Client: Here are the sequences for a nanobody project against a serine/threonine protein phosphatase from Alphaproteobacteria.

Target: MLYVIGDIHGYFDKLMTLMEHCRAHAGTCGERARFVLLGDYVDRGPDSKSVLAYLAGSPPGVEAIRGNHEQMMLNALDDADADVLWRHNGGEETLASYGASTVRGVPDDHLEMLRRLPLFIDDGLRLFVHAGIDPADPAARNAKILLWTRKHPLDAAILPRFIVHGHTPTSDQKPDLRPNRLNLDTGAGYGRALTAGVFNENGKTPLGFIDNAGEYVANCQNCCAPAGYSAQ

Starting nanobody: QVQLQESGGGLVQAGGSLRLSCAASGSDDDVDGYGWYRQAPGKQRELVAHSKEKKPTFYADSVKGRFTISRDNAKNTVYLQMNSLKPEDTAVYYCNAAGYDDDDFFELYWGQGTQVTVSS

Predicted starting complex, target first:
Amino acid sequence: MLYVIGDIHGYFDKLMTLMEHCRAHAGTCGERARFVLLGDYVDRGPDSKSVLAYLAGSPPGVEAIRGNHEQMMLNALDDADADVLWRHNGGEETLASYGASTVRGVPDDHLEMLRRLPLFIDDGLRLFVHAGIDPADPAARNAKILLWTRKHPLDAAILPRFIVHGHTPTSDQKPDLRPNRLNLDTGAGYGRALTAGVFNENGKTPLGFIDNAGEYVANCQNCCAPAGYSAQ
Amino acid sequence: QVQLQESGGGLVQAGGSLRLSCAASGSDDDVDGYGWYRQAPGKQRELVAHSKEKKPTFYADSVKGRFTISRDNAKNTVYLQMNSLKPEDTAVYYCNAAGYDDDDFFELYWGQGTQVTVSS
Repeated sequence: MLYVIGDIHGYFDKLMTLMEHCRAHAGTCGERARFVLLGDYVDRGPDSKSVLAYLAGSPPGVEAIRGNHEQMMLNALDDADADVLWRHNGGEETLASYGASTVRGVPDDHLEMLRRLPLFIDDGLRLFVHAGIDPADPAARNAKILLWTRKHPLDAAILPRFIVHGHTPTSDQKPDLRPNRLNLDTGAGYGRALTAGVFNENGKTPLGFIDNAGEYVANCQNCCAPAGYSAQ
Repeated sequence: QVQLQESGGGLVQAGGSLRLSCAASGSDDDVDGYGWYRQAPGKQRELVAHSKEKKPTFYADSVKGRFTISRDNAKNTVYLQMNSLKPEDTAVYYCNAAGYDDDDFFELYWGQGTQVTVSS
């Protein structure tokens, strides 16, 4: 069972609680949980340090991609204007969680972990990306678009992958499921819920959603069904 | 694209006051934060004040209680009121803004700077 988690923004307690609920759900289905985290682990929230320490420990069954906030943090190492940009976007809260005055005060093993984060994961069915893809060229992998875009394909567009992303908070604070994409940024960085999309290994579209409060919203009657089966 | 123009710098005696203005022009609908930075000769640029949506205004410890950042959204203008000026406040003052451009990329914009000189 695959659980895909939207923007965390320094809310370590929401992340740990959500992962517990996801593992319990997988257990009731007789399955193991694995996770894909969609980026934006840092900034705005109170405990970016603990989120990065968790990821730097290489937790089993957890894959993470880079968000624009991780890229801004990395850029701040070598570019004074990038540091200003990052602080405009919540970098001061990240520095406060480390007790650091500059990004050079972040432990080297945390920074090295961030440098190794891929910009996307492509499993042949789904594309996991922080922000989205270029609607005019869906095969392109331009880093600035993958990290920053707020433009998305029309619902009628036929894509070779189902796109699972965050970055742009949903207007109703719920997951935004479209025919060709899912937005899981439900606004955790703004004090709202942190949300996971629930997938089986062989299904393009989500079976349901779990939030950090343990609320489960099914997109099917049995979310443990094998790939290609769903009950409404 | 946003363009920023600072004004209001000059020479002032210690203990005096100045008000810096930063006028924004261009497509600034997506700008969500403004800041003031300063750079003294031979020193690194430092943050003075930072105004962000939904957050308390940040002030550097060296200016807290003496400087006030404010906005007039109708005029697209950010102000820095500087009171009780000290010779150590002598620097070029830069405003900046950050926001999304027409292509939905997050951009940083700087003004050209305005000189403030505080004589003892």

How does the design sit?

Consultant: Every structure and outcome here is a computed prediction, untested by experiment. Numbering runs sequentially along each chain, with no antibody scheme.

The binder's framework residues Tyr37 and Trp110 rest on target Val84, while its Arg45 and Trp110 engage target Asp81. Binder His50 and Asn96 hydrogen-bond to target His88. In CDR3, Phe105 lies against target Lys144 and Trp148, Phe106 against Leu85, Asn89 and Trp148, and Asp104 forms a salt bridge with target Arg150.

Client: What does p.Gly33Leu/p.Asp104Leu do to the binder?

Consultant: It is predicted to impair binding greatly. Gly33 in CDR1 only grazes target His88, so leucine may crowd it, and Leu104 cannot keep the salt bridge to target Arg150. The variant has no reliable placement, so both explanations are inferences.

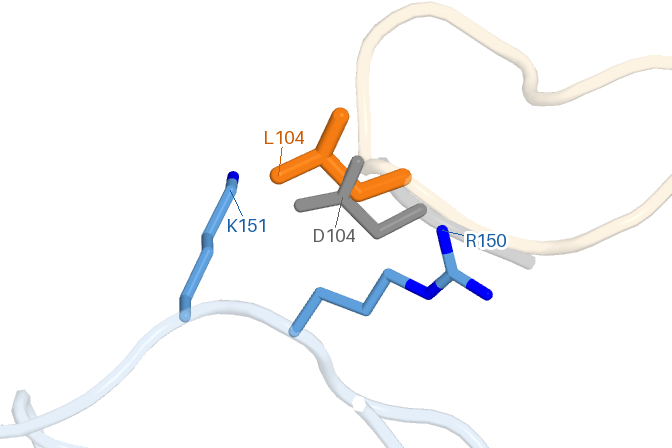
The p.Asp104Leu change beside target Arg150 and Lys151, with the old side chain gray, the new one orange and target residues blue. These views use one predicted model apiece and draw its polar contacts as dashes; the text counts only contacts that most of the models share.

Client: And p.Asn96Asp/p.Asp104Trp/p.Leu108Phe, all in CDR3?

Consultant: A large predicted loss, with no trustworthy binding mode. The changes alter the hydrogen-bond partner of target His88, remove the charge facing target Arg150 and enlarge the residue against target Asp81 and Val84. Any could be responsible.

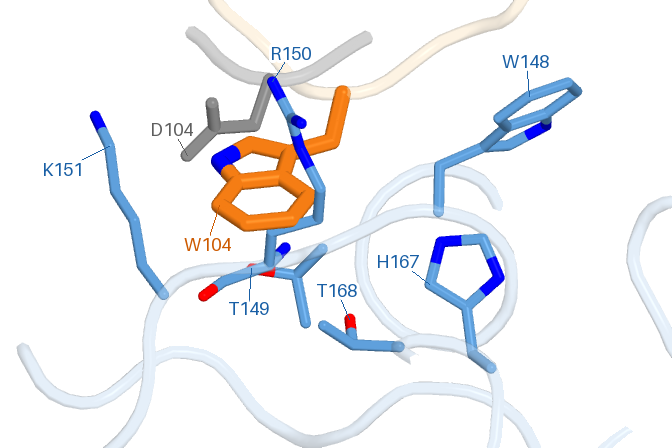
The p.Asp104Trp change near target Trp148, Arg150 and Lys151, with the variant laid onto the earlier design's pose.

Client: What about p.Lys55Phe/p.Asp102Glu?

Consultant: That is predicted to improve binding, and it becomes the incumbent. In CDR2, Lys55 gives up a salt bridge with target Glu93, and Phe55 settles against target Arg44 and Tyr190, whose flat groups can suit a ring. Binder His50 leaves target His88 and joins binder Phe58 against target Glu92. Position 102 in CDR3 only brushes target Lys151 either way, so Phe55 is the likelier contributor.

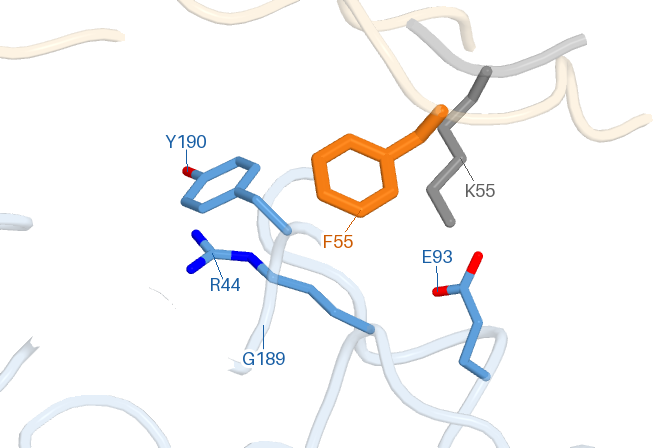
The p.Lys55Phe change with target Arg44, Glu93 and Tyr190.

Client: How does p.Lys52Tyr/p.Phe106Gln fare?

Consultant: It is expected to be a much weaker binder. Tyr52 in CDR2 removes a positive charge near target Arg44 and bonds to the backbone of target Arg87 and His88. Gln106 keeps phenylalanine's contacts with target Leu85 and Trp148 and hydrogen-bonds to Asn89. Binder His50 loses target Glu92 and binder Asp104 loses target Lys151, but the contacts hardly explain so large a drop.

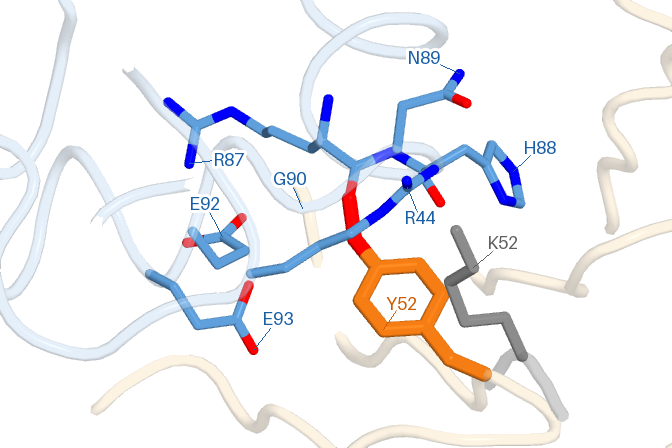
The p.Lys52Tyr change with target Arg44, Arg87, His88 and Asn89.

Client: And p.Tyr100Asn/p.Phe106Leu/p.Leu108Phe?

Consultant: A large predicted loss, leaving the docking uncertain. CDR3 gives up both Tyr100, which lies on target Trp148 and Arg150, and the Phe106 ring, while adding bulk beside target Val84. Together these may spoil the fit.

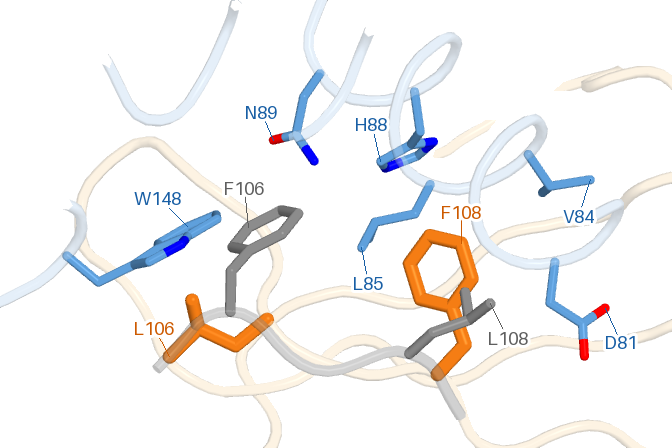
The p.Leu108Phe and p.Phe106Leu changes near target Asp81, Val84, Leu85 and Trp148.

Client: What happens with p.Ala98Glu/p.Leu108Ile?

Consultant: Binding is predicted to be greatly impaired, and no dependable pose emerges. Ala98 in CDR3 touches target His88, so glutamate might bury a charge there. Isoleucine branches closer to the backbone than leucine and may fit target Asp81 and Val84 less well.

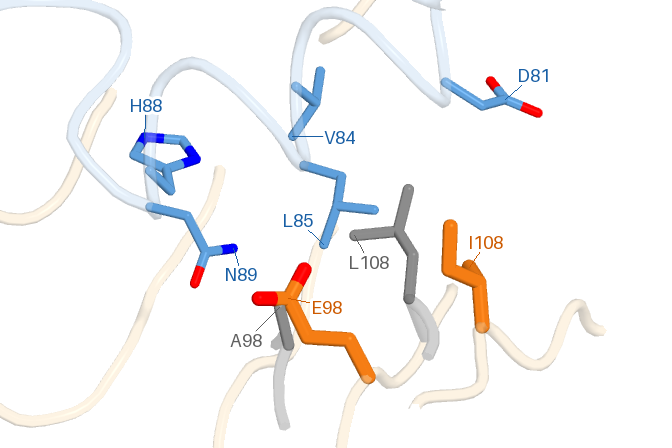
The p.Leu108Ile and p.Ala98Glu changes near target Asp81, Val84, Leu85 and His88.

Client: How about p.Ala98Ile/p.Asp103Arg/p.Phe106Gln?

Consultant: A predicted gain, and all three changes carry forward. Ile98 reaches target Leu85 as well as His88, plausibly filling nonpolar space that alanine leaves open. Gln106 again bonds to target Asn89, while Arg103 finds no lasting partner where aspartate skimmed target Lys151. Binder His50 regains target His88, though Tyr100 loses its packing and Asp104 its salt bridge. Since Gln106 also appears in a losing variant, its effect may depend on its neighbors.

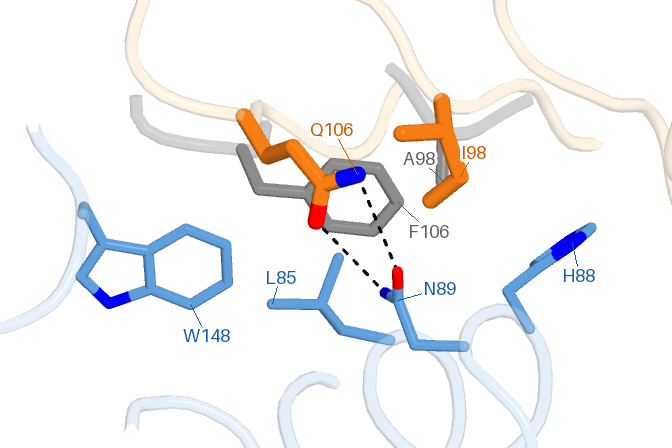
The p.Phe106Gln and p.Ala98Ile changes with target Leu85, His88, Asn89 and Trp148.

Client: And p.Phe55Asn/p.Asn96Arg?

Consultant: That is expected to be a weaker binder. Asn55 lets go of target Arg44 and Tyr190, and Arg96 trades the hydrogen bond to target His88 for contact with Val84. Binder Asp32 and Lys52 pick up contacts with target His88, apparently without compensating.

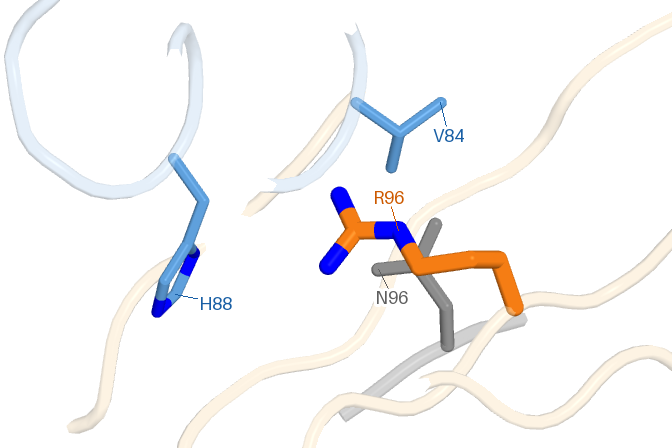
The p.Asn96Arg change with target Val84 and His88.

Client: What about p.Gly35Arg/p.Asn96Trp?

Consultant: It is predicted to impair binding severely, with no credible placement. Gly35 in CDR1 and Asn96 are both small and close to target His88. Two large replacements probably overfill that space.

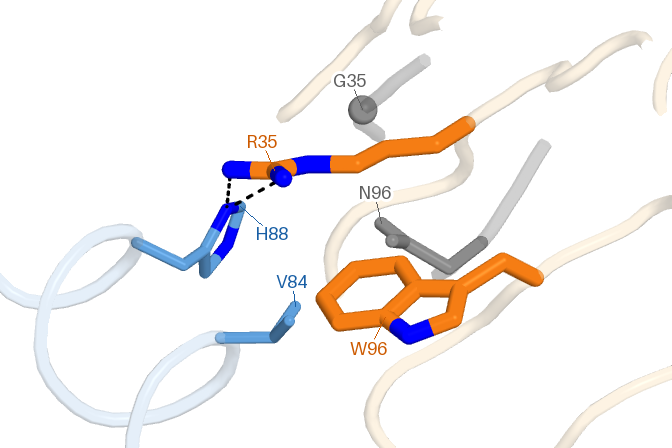
The p.Asn96Trp and p.Gly35Arg changes near target Val84 and His88.

Client: How does p.Lys52Ser/p.Phe55Leu do?

Consultant: It is expected to be a stronger binder and takes over as the incumbent. Ser52 gives up lysine's bond to the backbone of target His88, but also removes a positive charge from a region that includes target Arg44. Leu55 rests against target Arg44 and Asn89 in place of Arg44 and Tyr190, so a ring seems unnecessary there. Binder Arg45 also regains a salt bridge with target Asp81.

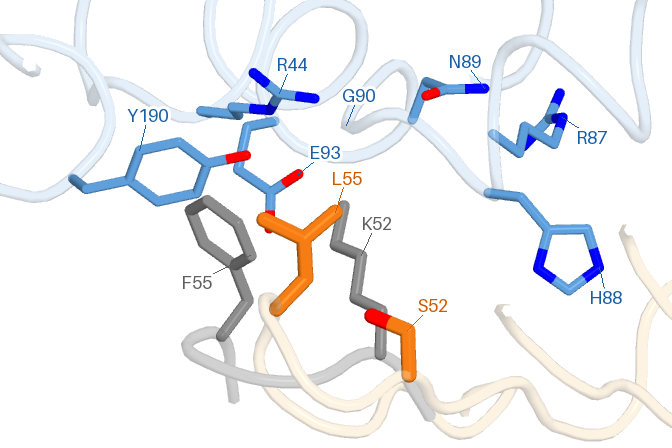
The p.Phe55Leu and p.Lys52Ser changes with target Arg44, His88, Asn89 and Tyr190.

Client: And p.Ser52Tyr/p.Glu53Arg/p.Phe58Lys, all in CDR2?

Consultant: A predicted gain, giving a new incumbent. Positions 52 and 53, previously out of regular contact, both engage. Tyr52 lies against target His88 and Asn89 and hydrogen-bonds to Asn89, while Arg53 bonds to target Tyr190 despite the like charge of target Arg44 nearby. Lys58 only grazes target Glu92, where phenylalanine sat, and binder His50 now bonds to that glutamate. Binder Leu55 shifts from target Asn89 to Tyr190. Tyr52 was earlier part of a loss, so its surroundings probably matter.

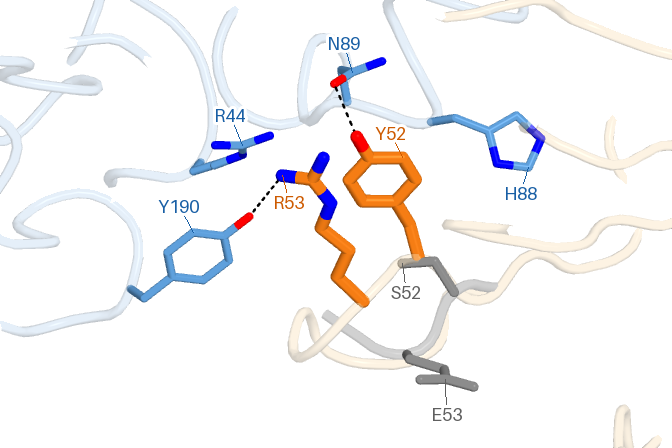
The p.Ser52Tyr and p.Glu53Arg changes with target Arg44, His88, Asn89 and Tyr190.

Client: What does p.Leu55Pro/p.Phe105Ile do?

Consultant: It brings a large predicted loss. Pro55 leaves target Arg44 and Tyr190 and may reshape CDR2, since binder Tyr52 loses target Asn89 and binder His50 its bond to target Glu92. Ile105 still meets target Lys144 and Trp148 but misses Ile145, which phenylalanine reaches.

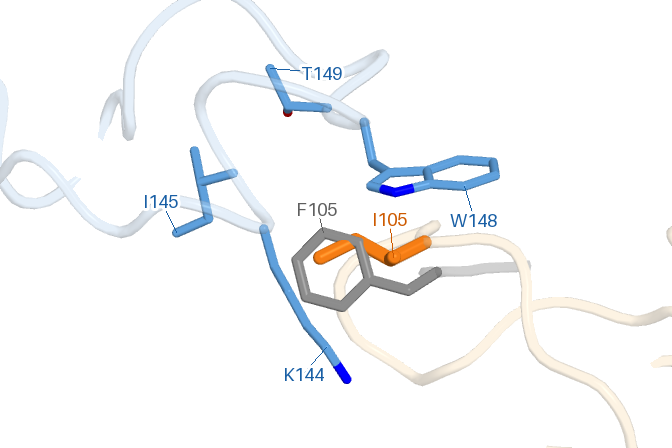
The p.Phe105Ile change with target Lys144, Ile145 and Trp148.

Client: How about p.Ile98Ser/p.Tyr100Trp?

Consultant: Expect a much weaker binder. Ser98 gains a hydrogen bond to target His88 but abandons Leu85. Trp100 adds contact with target Trp148 but loses tyrosine's bond to Arg150. Binder Asp104 draws closer to target Arg150, while the CDR2 bonds to target Glu92 and Tyr190 disappear. The new contacts seem a poor exchange.

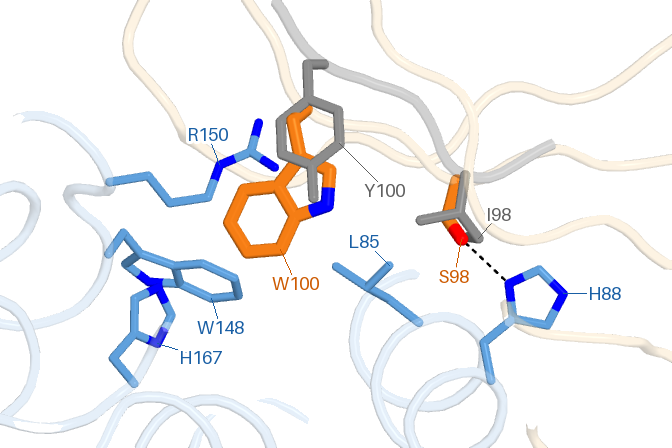
The p.Tyr100Trp and p.Ile98Ser changes with target Leu85, His88, Trp148 and Arg150.

Client: And p.Tyr34Arg/p.Lys58Tyr?

Consultant: That is predicted to impair binding. Position 34 in CDR1 stays at the fringe of target His88. Tyr58 leans on target Glu92, and binder His50 loses its bond there, perhaps displaced. The bond from binder Arg53 to target Tyr190 and the salt bridge from binder Asp104 to target Arg150 also go.

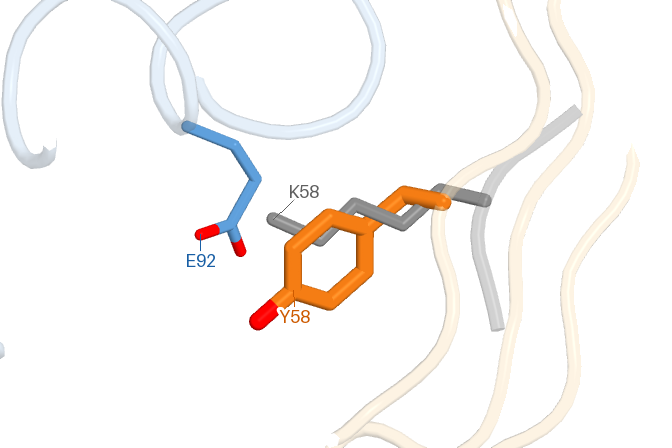
The p.Lys58Tyr change beside target Glu92.

Client: What about p.Ile98Trp/p.Asp104Ser/p.Phe105Tyr?

Consultant: A large predicted loss, without a reliable pose to inspect. Tryptophan may be too big against target Leu85 and His88, serine cannot form the salt bridge with target Arg150, and tyrosine adds a hydroxyl near target Ile145. Their effects cannot be separated.

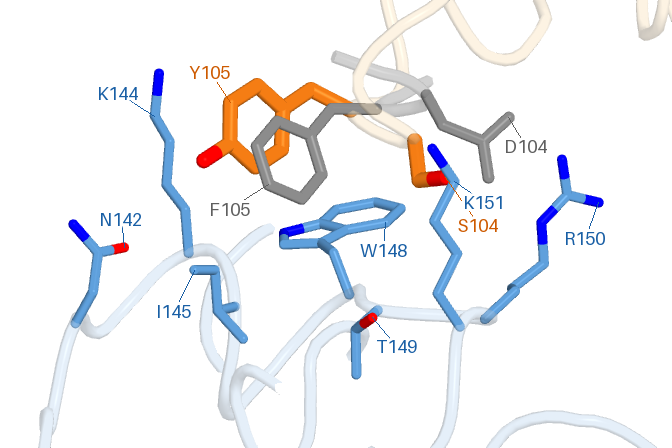
The p.Phe105Tyr and p.Asp104Ser changes near target Lys144, Ile145, Trp148 and Arg150.

Client: How does p.Tyr52Ile/p.Phe105Gln fare?

Consultant: It is expected to be a weaker binder. Ile52 keeps target His88 but cannot hydrogen-bond to Asn89 through its side chain, and Gln105 misses target Ile145. Binder Arg53 also loses target Tyr190. New contacts from binder Asp101 and Arg103 around target Lys144 apparently fall short of making up the difference.

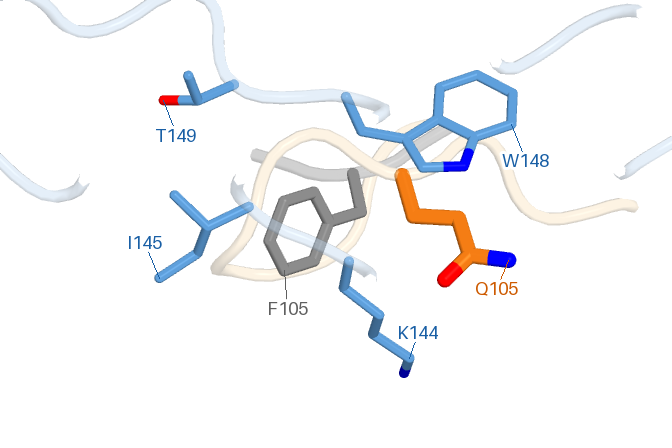
The p.Phe105Gln change with target Lys144, Ile145 and Trp148.

Client: And p.Tyr52Leu/p.Lys58Tyr?

Consultant: That is predicted to impair binding greatly. Leu52, like isoleucine, holds target His88 but loses Asn89. Tyr58 again sits on target Glu92, and the bonds from binder His50 to that residue and from binder Arg53 to target Tyr190 vanish. This suggests that the CDR2 hydrogen bonds support one another.

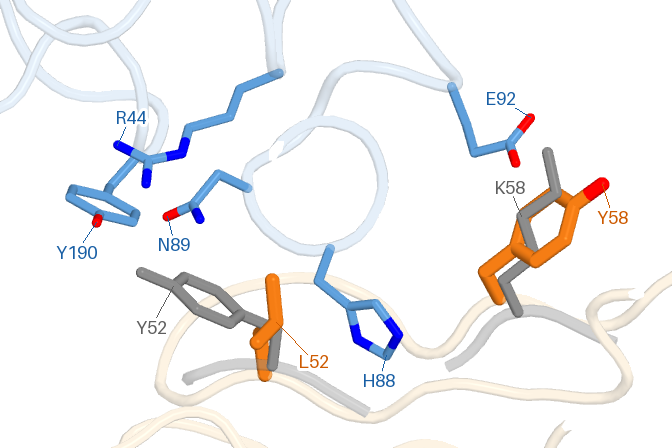
The p.Tyr52Leu and p.Lys58Tyr changes with target His88, Asn89, Glu92 and Tyr190.

Client: Which design comes out best overall?

Consultant: The incumbent, which differs from the start by p.Lys52Tyr/p.Glu53Arg/p.Lys55Leu/p.Phe58Lys/p.Ala98Ile/p.Asp102Glu/p.Asp103Arg/p.Phe106Gln. It is expected to be a much stronger binder than the starting design, and its interface is predicted with confidence.

Final nanobody: QVQLQESGGGLVQAGGSLRLSCAASGSDDDVDGYGWYRQAPGKQRELVAHSYRKLPTKYADSVKGRFTISRDNAKNTVYLQMNSLKPEDTAVYYCNAIGYDERDFQELYWGQGTQVTVSS

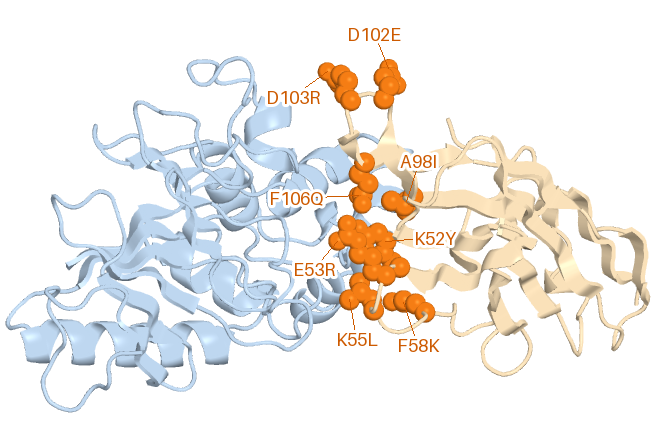
The whole final complex, with the target pale blue, the binder pale orange and side chains that differ from the start as orange spheres.

Client: So what does this target want from a binder?

Consultant: The predictions favor close coverage of the target helix running from Asp81 to Glu92. On the binder, Tyr37, Leu108 and Trp110 cover target Val84, a medium nonpolar residue at 98 spans target Leu85 and His88, and a small polar Asn96 bonds to His88. Binder Tyr52 and Gln106 combine surface contact with hydrogen bonds to target Asn89, and His50 bonds to target Glu92.

On one flank, the predictions favor binder Leu55 against target Arg44 and Tyr190, with Arg53 bonding to that tyrosine. On the other, they favor binder Phe105 across target Lys144, Ile145 and Trp148, with Tyr100 and an acidic residue at 104 facing target Arg150.

They disfavor binder variants with added bulk at 33, 35 or 96, a polar or very large residue at 98, asparagine or proline at 55, tyrosine at 58, or replacements for Tyr52, Asp104, Phe105 or Leu108. Every variant combines changes, so these preferences are inferred from groups, and a change that accompanies a predicted loss in one setting can join a predicted gain in another.